Designing an antibody against a molybdopterin synthase sulfur carrier subunit

How does an antibody cover greasy side chains without stranding the charges and backbone groups beside them? That is the problem at this site on the molybdopterin synthase sulfur carrier subunit from Gammaproteobacteria. All structures and outcomes here are computed predictions, plausible but unmeasured.

The target: MVQLQFFASIREALGVGDEQLELPEDVRTVMELRYWLQQRSANWDQALSGTNILTAINHELVQGDANITDGDEIAWFPPVTGG

The starting antibody Fv: VH: EVQLQESGPSLVKPSQTLSLTCSVTGDSITSDLWSWIRKFPGNKLEYMGYIDDGGKPTYHPSLKSRISITRDTSKNQYYLQLNSVTTEDTATYYCASFFGDVWGAGTTVTVSS VL: DIVLTQSPATLSVTPGDSVSLSCRASQSVNQFLHWYQQKSHESPRLLIKYATTLESGIPSRFSGSGSGTDFTLSINSVETEDFGMYFCQQFTKFPFTFGGGTKLEIK

Here is the predicted structure of the unmutated complex.
Amino acid sequence: MVQLQFFASIREALGVGDEQLELPEDVRTVMELRYWLQQRSANWDQALSGTNILTAINHELVQGDANITDGDEIAWFPPVTGG
Amino acid sequence: EVQLQESGPSLVKPSQTLSLTCSVTGDSITSDLWSWIRKFPGNKLEYMGYIDDGGKPTYHPSLKSRISITRDTSKNQYYLQLNSVTTEDTATYYCASFFGDVWGAGTTVTVSS
Amino acid sequence: DIVLTQSPATLSVTPGDSVSLSCRASQSVNQFLHWYQQKSHESPRLLIKYATTLESGIPSRFSGSGSGTDFTLSINSVETEDFGMYFCQQFTKFPFTFGGGTKLEIK
Repeated sequence: MVQLQFFASIREALGVGDEQLELPEDVRTVMELRYWLQQRSANWDQALSGTNILTAINHELVQGDANITDGDEIAWFPPVTGG
Repeated sequence: EVQLQESGPSLVKPSQTLSLTCSVTGDSITSDLWSWIRKFPGNKLEYMGYIDDGGKPTYHPSLKSRISITRDTSKNQYYLQLNSVTTEDTATYYCASFFGDVWGAGTTVTVSS
Repeated sequence: DIVLTQSPATLSVTPGDSVSLSCRASQSVNQFLHWYQQKSHESPRLLIKYATTLESGIPSRFSGSGSGTDFTLSINSVETEDFGMYFCQQFTKFPFTFGGGTKLEIK
């Protein structure tokens, strides 16, 4: 189980701020998880499609891709002003 | 255009509670994350904590026992409470957006007998 | 906590000089570092976001470079309005921390 959090304009676009998720078998990294979430609907795809969306794992921002495991908290933020 | 303005007392006695208000205009307080930051005499800056767009606060570990950050969405304001202040809490207090692109003008609070 | 060390503490220059200000992190902060300017009696002003990206409305004479642990703010041809304090801030890991600042002053 991982804890997902969505902030600010991402939260507004999705209509949800948090979600507990059992990781799909073939999802092992945060970018794979983001892609998997984007397949849920056109709205999820659009909300998470920005190239400058910030990702944090366990309250630490990560650059690029990173491994995830059960118990992680994974958060997405919109970019600092002006996207 | 987003604007932030701090308000509250400029003088607080030791052991009392420092209470500040940040008034936000030009954006809804529920659309972003908002911070309290202070600058001590001698130009040292400290990121005290923030409140997320769902209303959940996160606090600097050194302040966790005596700090409270709350909001009132109907007034579009968020608040700082700092209990049991000492002279070491004398600082200029700023409200700011989470990533620091917008800051209030700052309010200087002196803790003195 | 991640410690940011800024050097020099004070930099005295003549308008027209080009300068570089240093910020060094105690552990990697990747690109998640901001630079701020603060003049007397003003609030901090964001200059550079993500170590290298110029904030909208900031003059192009400012630039940022670096990643990981070593970061530089450069000012090409300093103007009189540029004198004041400069701070770096990491936002990789909470608590977010600031450097001790560099004072840019007229020679």

H: and L: mark the heavy and light chains, each numbered sequentially; unprefixed residues belong to the target. Each step mutates the parent, the best design so far, and only an improvement replaces it.

Step 1. Does H:D101E bind more tightly or more loosely than the parent?

Result: Neither; predicted binding is about the same. In CDR-H3, H:Asp101 rests against Val80 and Thr81. The longer glutamate keeps the charge and the Val80 contact, apparently enough here.

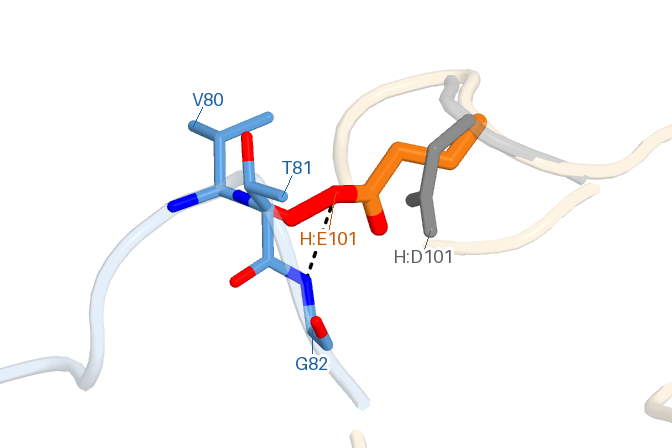
H:D101E beside Val80, Thr81 and Gly82, with the old side chain gray, the new orange and the target blue. In every panel, a dashed line is a polar contact in that particular model; the discussion ignores those that don't recur across predictions.

Step 2. Imagine H:L33R. How would affinity compare?

Result: Predicted affinity is far lower. H:Leu33 in CDR-H1 packs against Phe7, whereas the variant has no reliable placement. A long, charged side chain probably suits this greasy spot poorly.

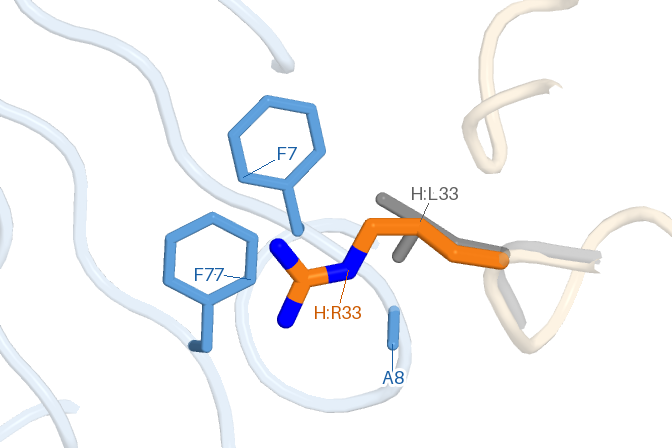
H:L33R, overlaid on the parent's pose, near Phe7, Ala8 and Phe77.

Step 3. H:T30S + H:F98L would impair recognition. True?

Result: No; predicted recognition improves, and both mutations carry forward. Serine in CDR-H1 grazes Glu12 as threonine did. Leucine in CDR-H3 keeps phenylalanine's contact with Phe77, and L:His34 now reaches Val80. Smaller side chains may let the loops settle, but neither mutation earns separate credit.

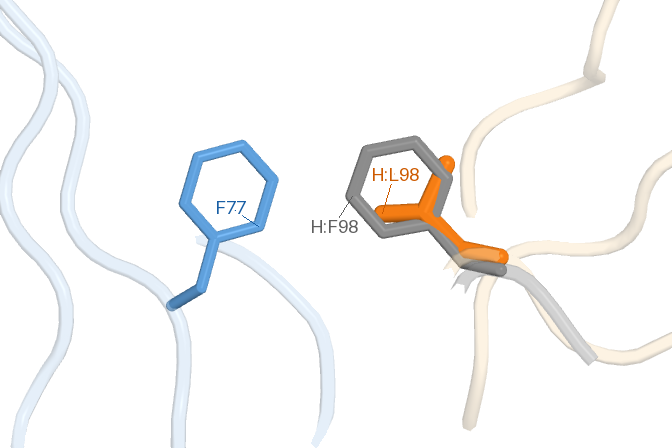
H:F98L beside Phe77.

Step 4. Does H:D53L + L:F32D + L:E55N tighten or loosen binding?

Result: It loosens predicted binding greatly, leaving no dependable pose. H:Asp53 in CDR-H2 had a salt bridge to Arg11, which leucine cannot make. L:Phe32 in CDR-L1 covered Leu54, Leu61, Val62 and Gln63, a largely nonpolar patch ill suited to aspartate. L:Glu55 in CDR-L2 only brushed the target's tail.

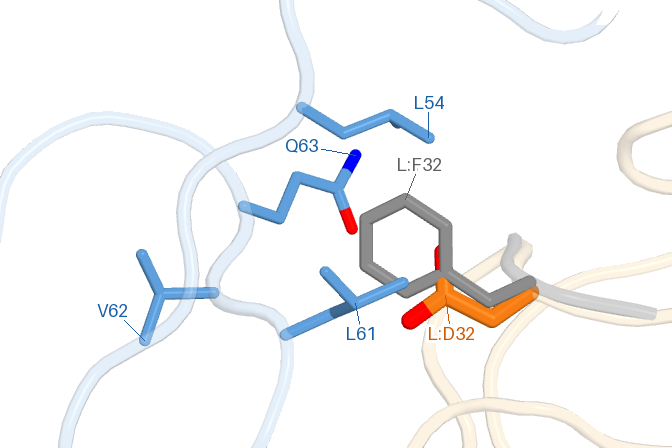
L:F32D, overlaid on the parent's pose, near Leu54, Leu61, Val62 and Gln63.

Step 5. Suppose we make H:F99Y. What happens to affinity?

Result: Predicted affinity falls. H:Phe99 in CDR-H3 contacts Leu54, Phe77 and Val80. Tyrosine loses Phe77, as does H:Leu98, and L:His34 leaves Val80. In this parent, the added hydroxyl seems to disturb nearby packing.

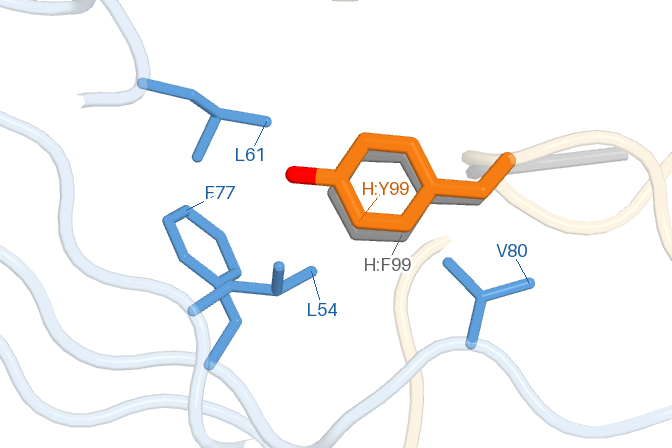
H:F99Y among Leu54, Leu61, Phe77 and Val80.

Step 6. True or false: H:F99Y + L:F94M would impair recognition?

Result: True, and severely, by prediction. Tyrosine retains the ring's partners this time, but H:Leu98 loses Phe77, and methionine in CDR-L3 gives up a faint touch on His59. These modest changes hardly explain so large a drop.

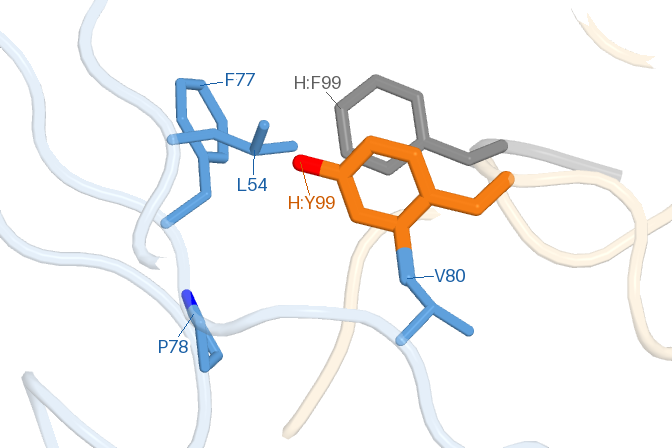
H:F99Y with Leu54, Phe77, Pro78 and Val80.

Step 7. Is binding tighter or looser with H:L33Y?

Result: Much looser, in the model, with no convincing pose. Like arginine, tyrosine is bigger and more polar than leucine, so the space against Phe7 probably needs something compact and nonpolar.

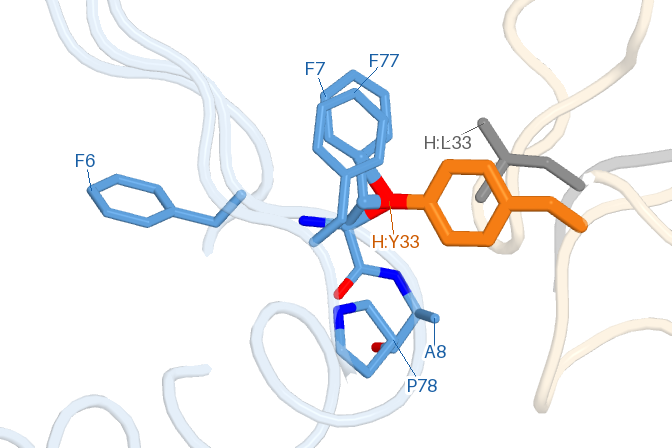
H:L33Y near Phe6, Phe7, Ala8, Phe77 and Pro78.

Step 8. Picture the parent with only L:F32Y. How does affinity compare?

Result: Computed affinity is roughly unchanged. The ring still covers Leu54, Leu61 and Val62, trading Gln63 packing for a hydrogen bond to the Val62 backbone. Burying a polar group has a cost, which may offset that bond.

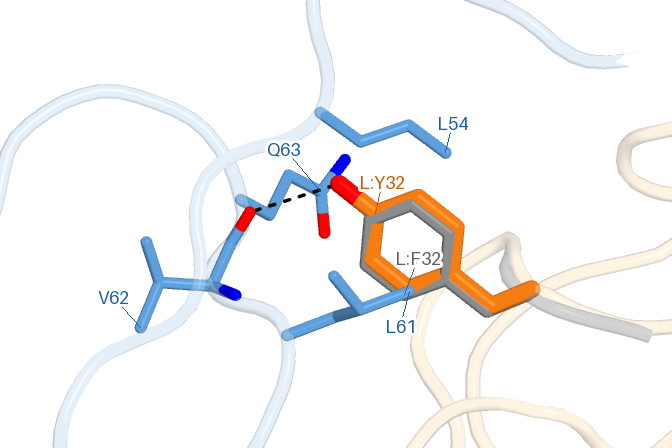
L:F32Y against Leu54, Leu61, Val62 and Gln63.

Step 9. Would H:D101S + L:Y50W + L:T92V impair recognition?

Result: Yes, predicted recognition suffers badly. Tryptophan in CDR-L2 keeps Leu54 and Val80 but lacks tyrosine's hydrogen bond to the Val80 backbone. Serine loses Val80, while valine in CDR-L3 preserves the backbone pairing with Leu61. H:Leu98 and H:Phe99 also leave Phe77, and L:Phe32 leaves Leu54, suggesting a broadly disturbed fit.

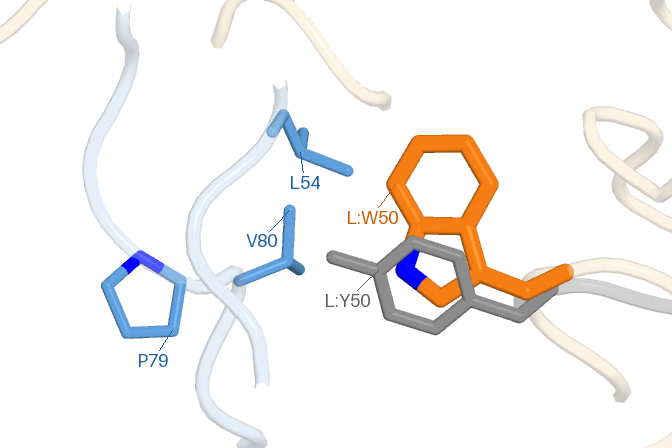
L:Y50W beside Leu54, Pro79 and Val80.

Step 10. Does L:F32G + L:Y50I + L:E55I bind more tightly or more loosely?

Result: Far more loosely, the model predicts, and it cannot place the antibody reliably. The rings flanking Leu54 are gone, along with the hydroxyl that bonded to Val80. That probably matters more than replacing the peripheral glutamate.

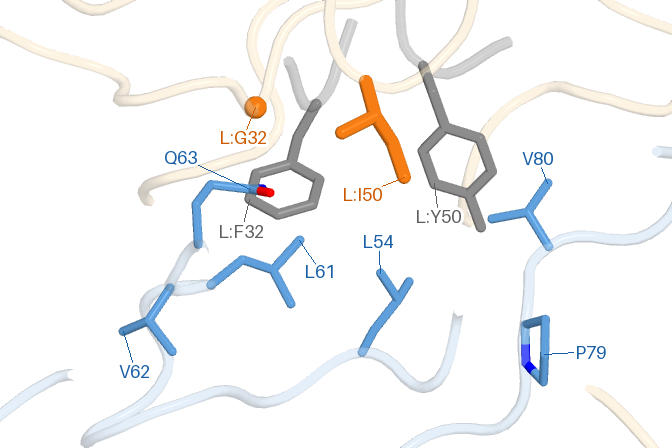
L:F32G and L:Y50I with Leu54, Leu61, Val62, Gln63, Pro79 and Val80.

Step 11. Imagine H:D53N alone. Where does affinity go?

Result: Predicted affinity drops steeply. Aspartate packs on Phe7, hydrogen-bonds to the Ala8 backbone and pairs with Arg11; asparagine merely skims them. Their shapes are nearly identical, so the charge is probably what counts.

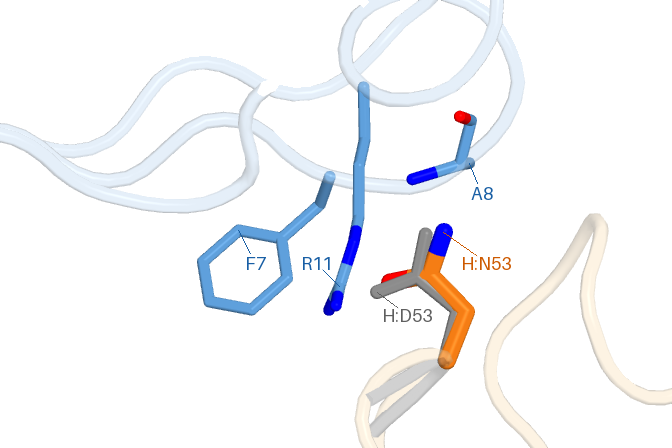
H:D53N near Phe7, Ala8 and Arg11.

Step 12. H:S31V + H:G54Y + L:F91G would harm recognition. True?

Result: True; the predicted harm is large, and the pose uncertain. Valine cannot make H:Ser31's hydrogen bond from CDR-H1 to Glu12, tyrosine adds bulk to CDR-H2 near Arg11, and glycine removes a CDR-L3 ring from Leu61. Any could be responsible.

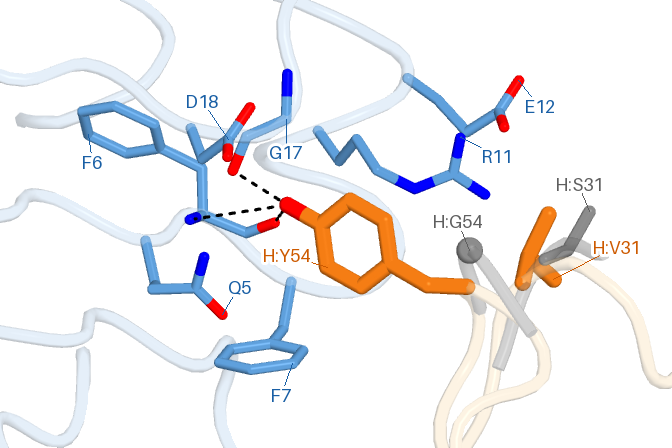
H:G54Y and H:S31V with target residues including Phe7, Arg11 and Glu12.

Step 13. Tighter or looser with H:F99Y + H:D101E + L:K49F?

Result: Neither; modelled binding holds about level. Phe77 again loses H:Leu98 and the ring at H:99. Glutamate hydrogen-bonds to the Thr81 backbone, while phenylalanine packs on Val80 where framework L:Lys49 bonded to its backbone. Gains and losses may cancel.

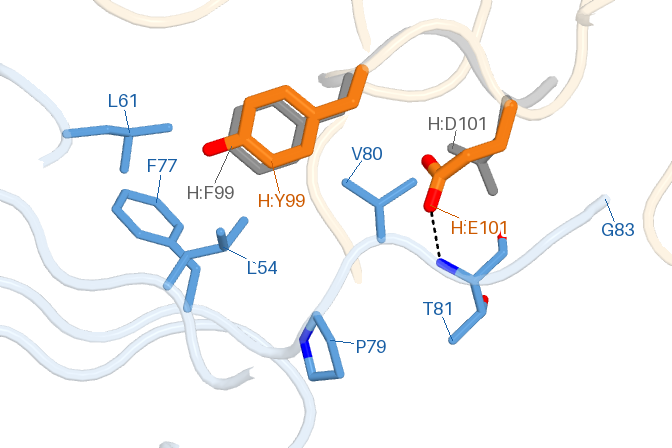
H:F99Y and H:D101E with target residues including Leu54, Phe77, Val80 and Thr81.

Step 14. Consider H:G100A. How would affinity compare?

Result: Predicted affinity is higher, giving a new parent. Neither residue steadily touches the target, and H:Asp101 loses Thr81 while L:His34 and L:Lys49 lose Val80. Contacts do not explain the gain; alanine may restrain CDR-H3 in a useful shape.

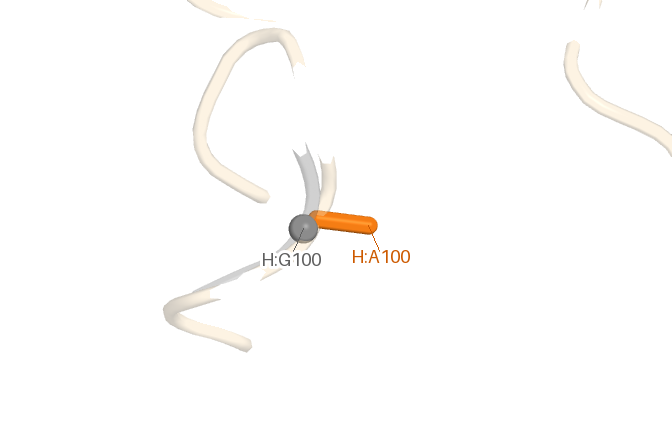
H:G100A, with no target residue close enough to draw.

Step 15. Is it true that H:L33E + H:D101I would impair recognition?

Result: It is; predicted recognition falls sharply, and no trustworthy pose emerges. Glutamate puts charge where leucine met Phe7, and isoleucine removes a polar group beside Val80. The former fits the earlier sensitivity of H:33, though it is not isolated here.

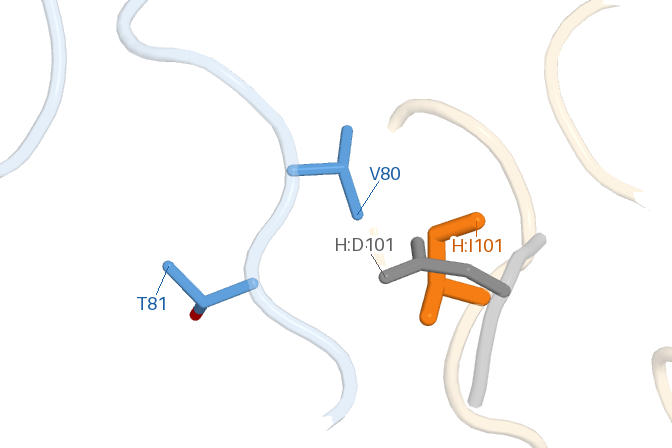
H:D101I near Val80 and Thr81.

Step 16. Does H:D32N + H:F99Y + L:F94M strengthen or weaken binding?

Result: Neither, by prediction. Asparagine in CDR-H1 grazes Ala8 as aspartate did, methionine loses His59, and L:Lys93 gains a salt bridge to Glu60. In this parent the H:99 ring contacts Leu54, Leu61 and Val80 rather than Phe77, and tyrosine keeps that arrangement.

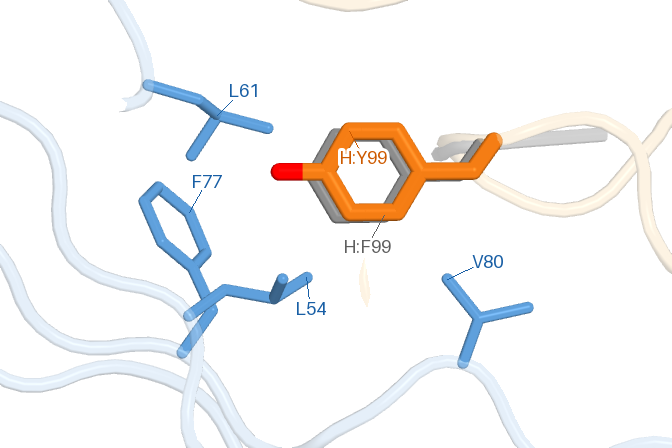
H:F99Y amid Leu54, Leu61, Phe77 and Val80.

Step 17. Now imagine H:F99Y + L:T53E + L:F94M. What of affinity?

Result: Predicted affinity rises, and all three mutations carry forward. Tyrosine keeps the ring's contacts, methionine brushes His59, L:His34 regains Val80, and L:Lys93 pairs with Glu60. Position L:53 in CDR-L2 makes no steady contact before or after, so any effect is probably indirect. Relative to step 16, H:Asp32 is also retained, so the glutamate cannot claim sole credit.

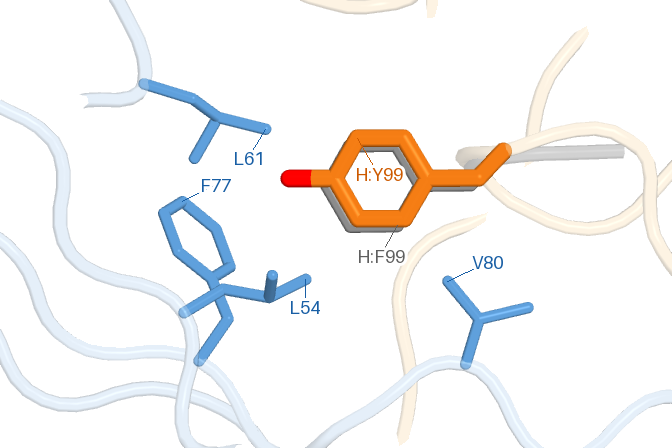
H:F99Y surrounded by Leu54, Leu61, Phe77 and Val80.

Step 18. H:D52F would impair recognition. True?

Result: True; the predicted loss is large, with no settled pose. H:Asp52 in CDR-H2 lies against Phe7. Pairing rings sounds attractive, but there is probably no room.

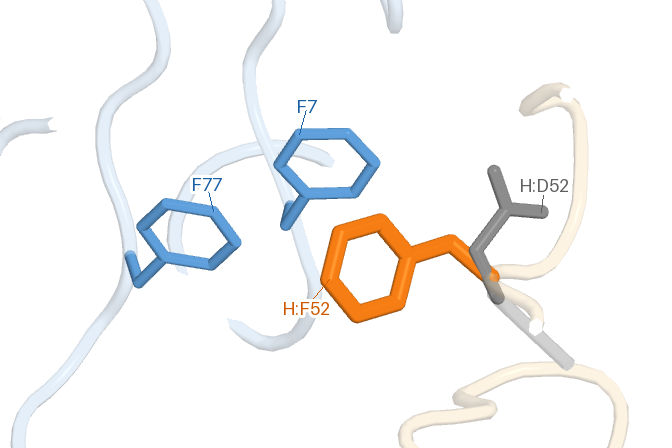
H:D52F near Phe7 and Phe77.

The best design comes from step 17 and carries H:T30S + H:F98L + H:F99Y + H:G100A + L:T53E + L:F94M. It is predicted to bind far better than the start, with a confidently modelled interface.

Its sequence: VH: EVQLQESGPSLVKPSQTLSLTCSVTGDSISSDLWSWIRKFPGNKLEYMGYIDDGGKPTYHPSLKSRISITRDTSKNQYYLQLNSVTTEDTATYYCASLYADVWGAGTTVTVSS VL: DIVLTQSPATLSVTPGDSVSLSCRASQSVNQFLHWYQQKSHESPRLLIKYATELESGIPSRFSGSGSGTDFTLSINSVETEDFGMYFCQQFTKMPFTFGGGTKLEIK

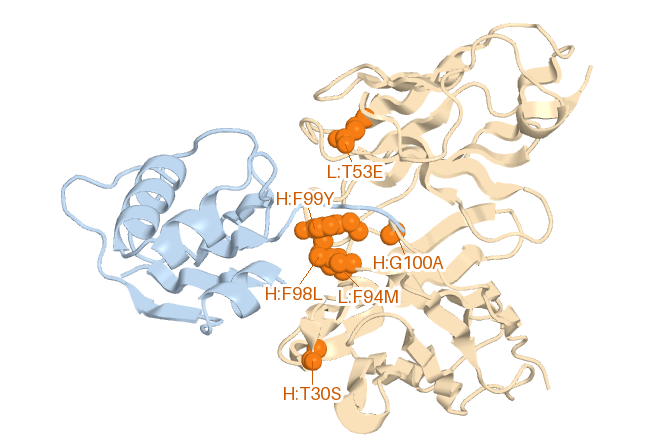
The final complex, target pale blue and binder pale orange, with side chains changed from the start as orange spheres.

So what does this target want? Around Phe7, the predictions favor compact side chains: leucine at H:33, aspartate at H:52, and a negative charge at H:53 for Arg11. Across Leu54, Leu61 and Val80 they favor rings at H:99, L:32, L:50 and L:91, with H:Leu98 against Phe77 and alanine at H:100. Tyrosine at H:99 depends on its surroundings.

The favored design also matches the polar rim: H:Ser31 to Glu12, L:Lys93 to Glu60, and L:Thr92, L:Tyr50 and H:Asp101 to exposed backbone. The predictions argue against adding bulk beside Phe7, neutralizing H:Asp53 and, on the evidence of combined mutations only, stripping away the light chain's rings.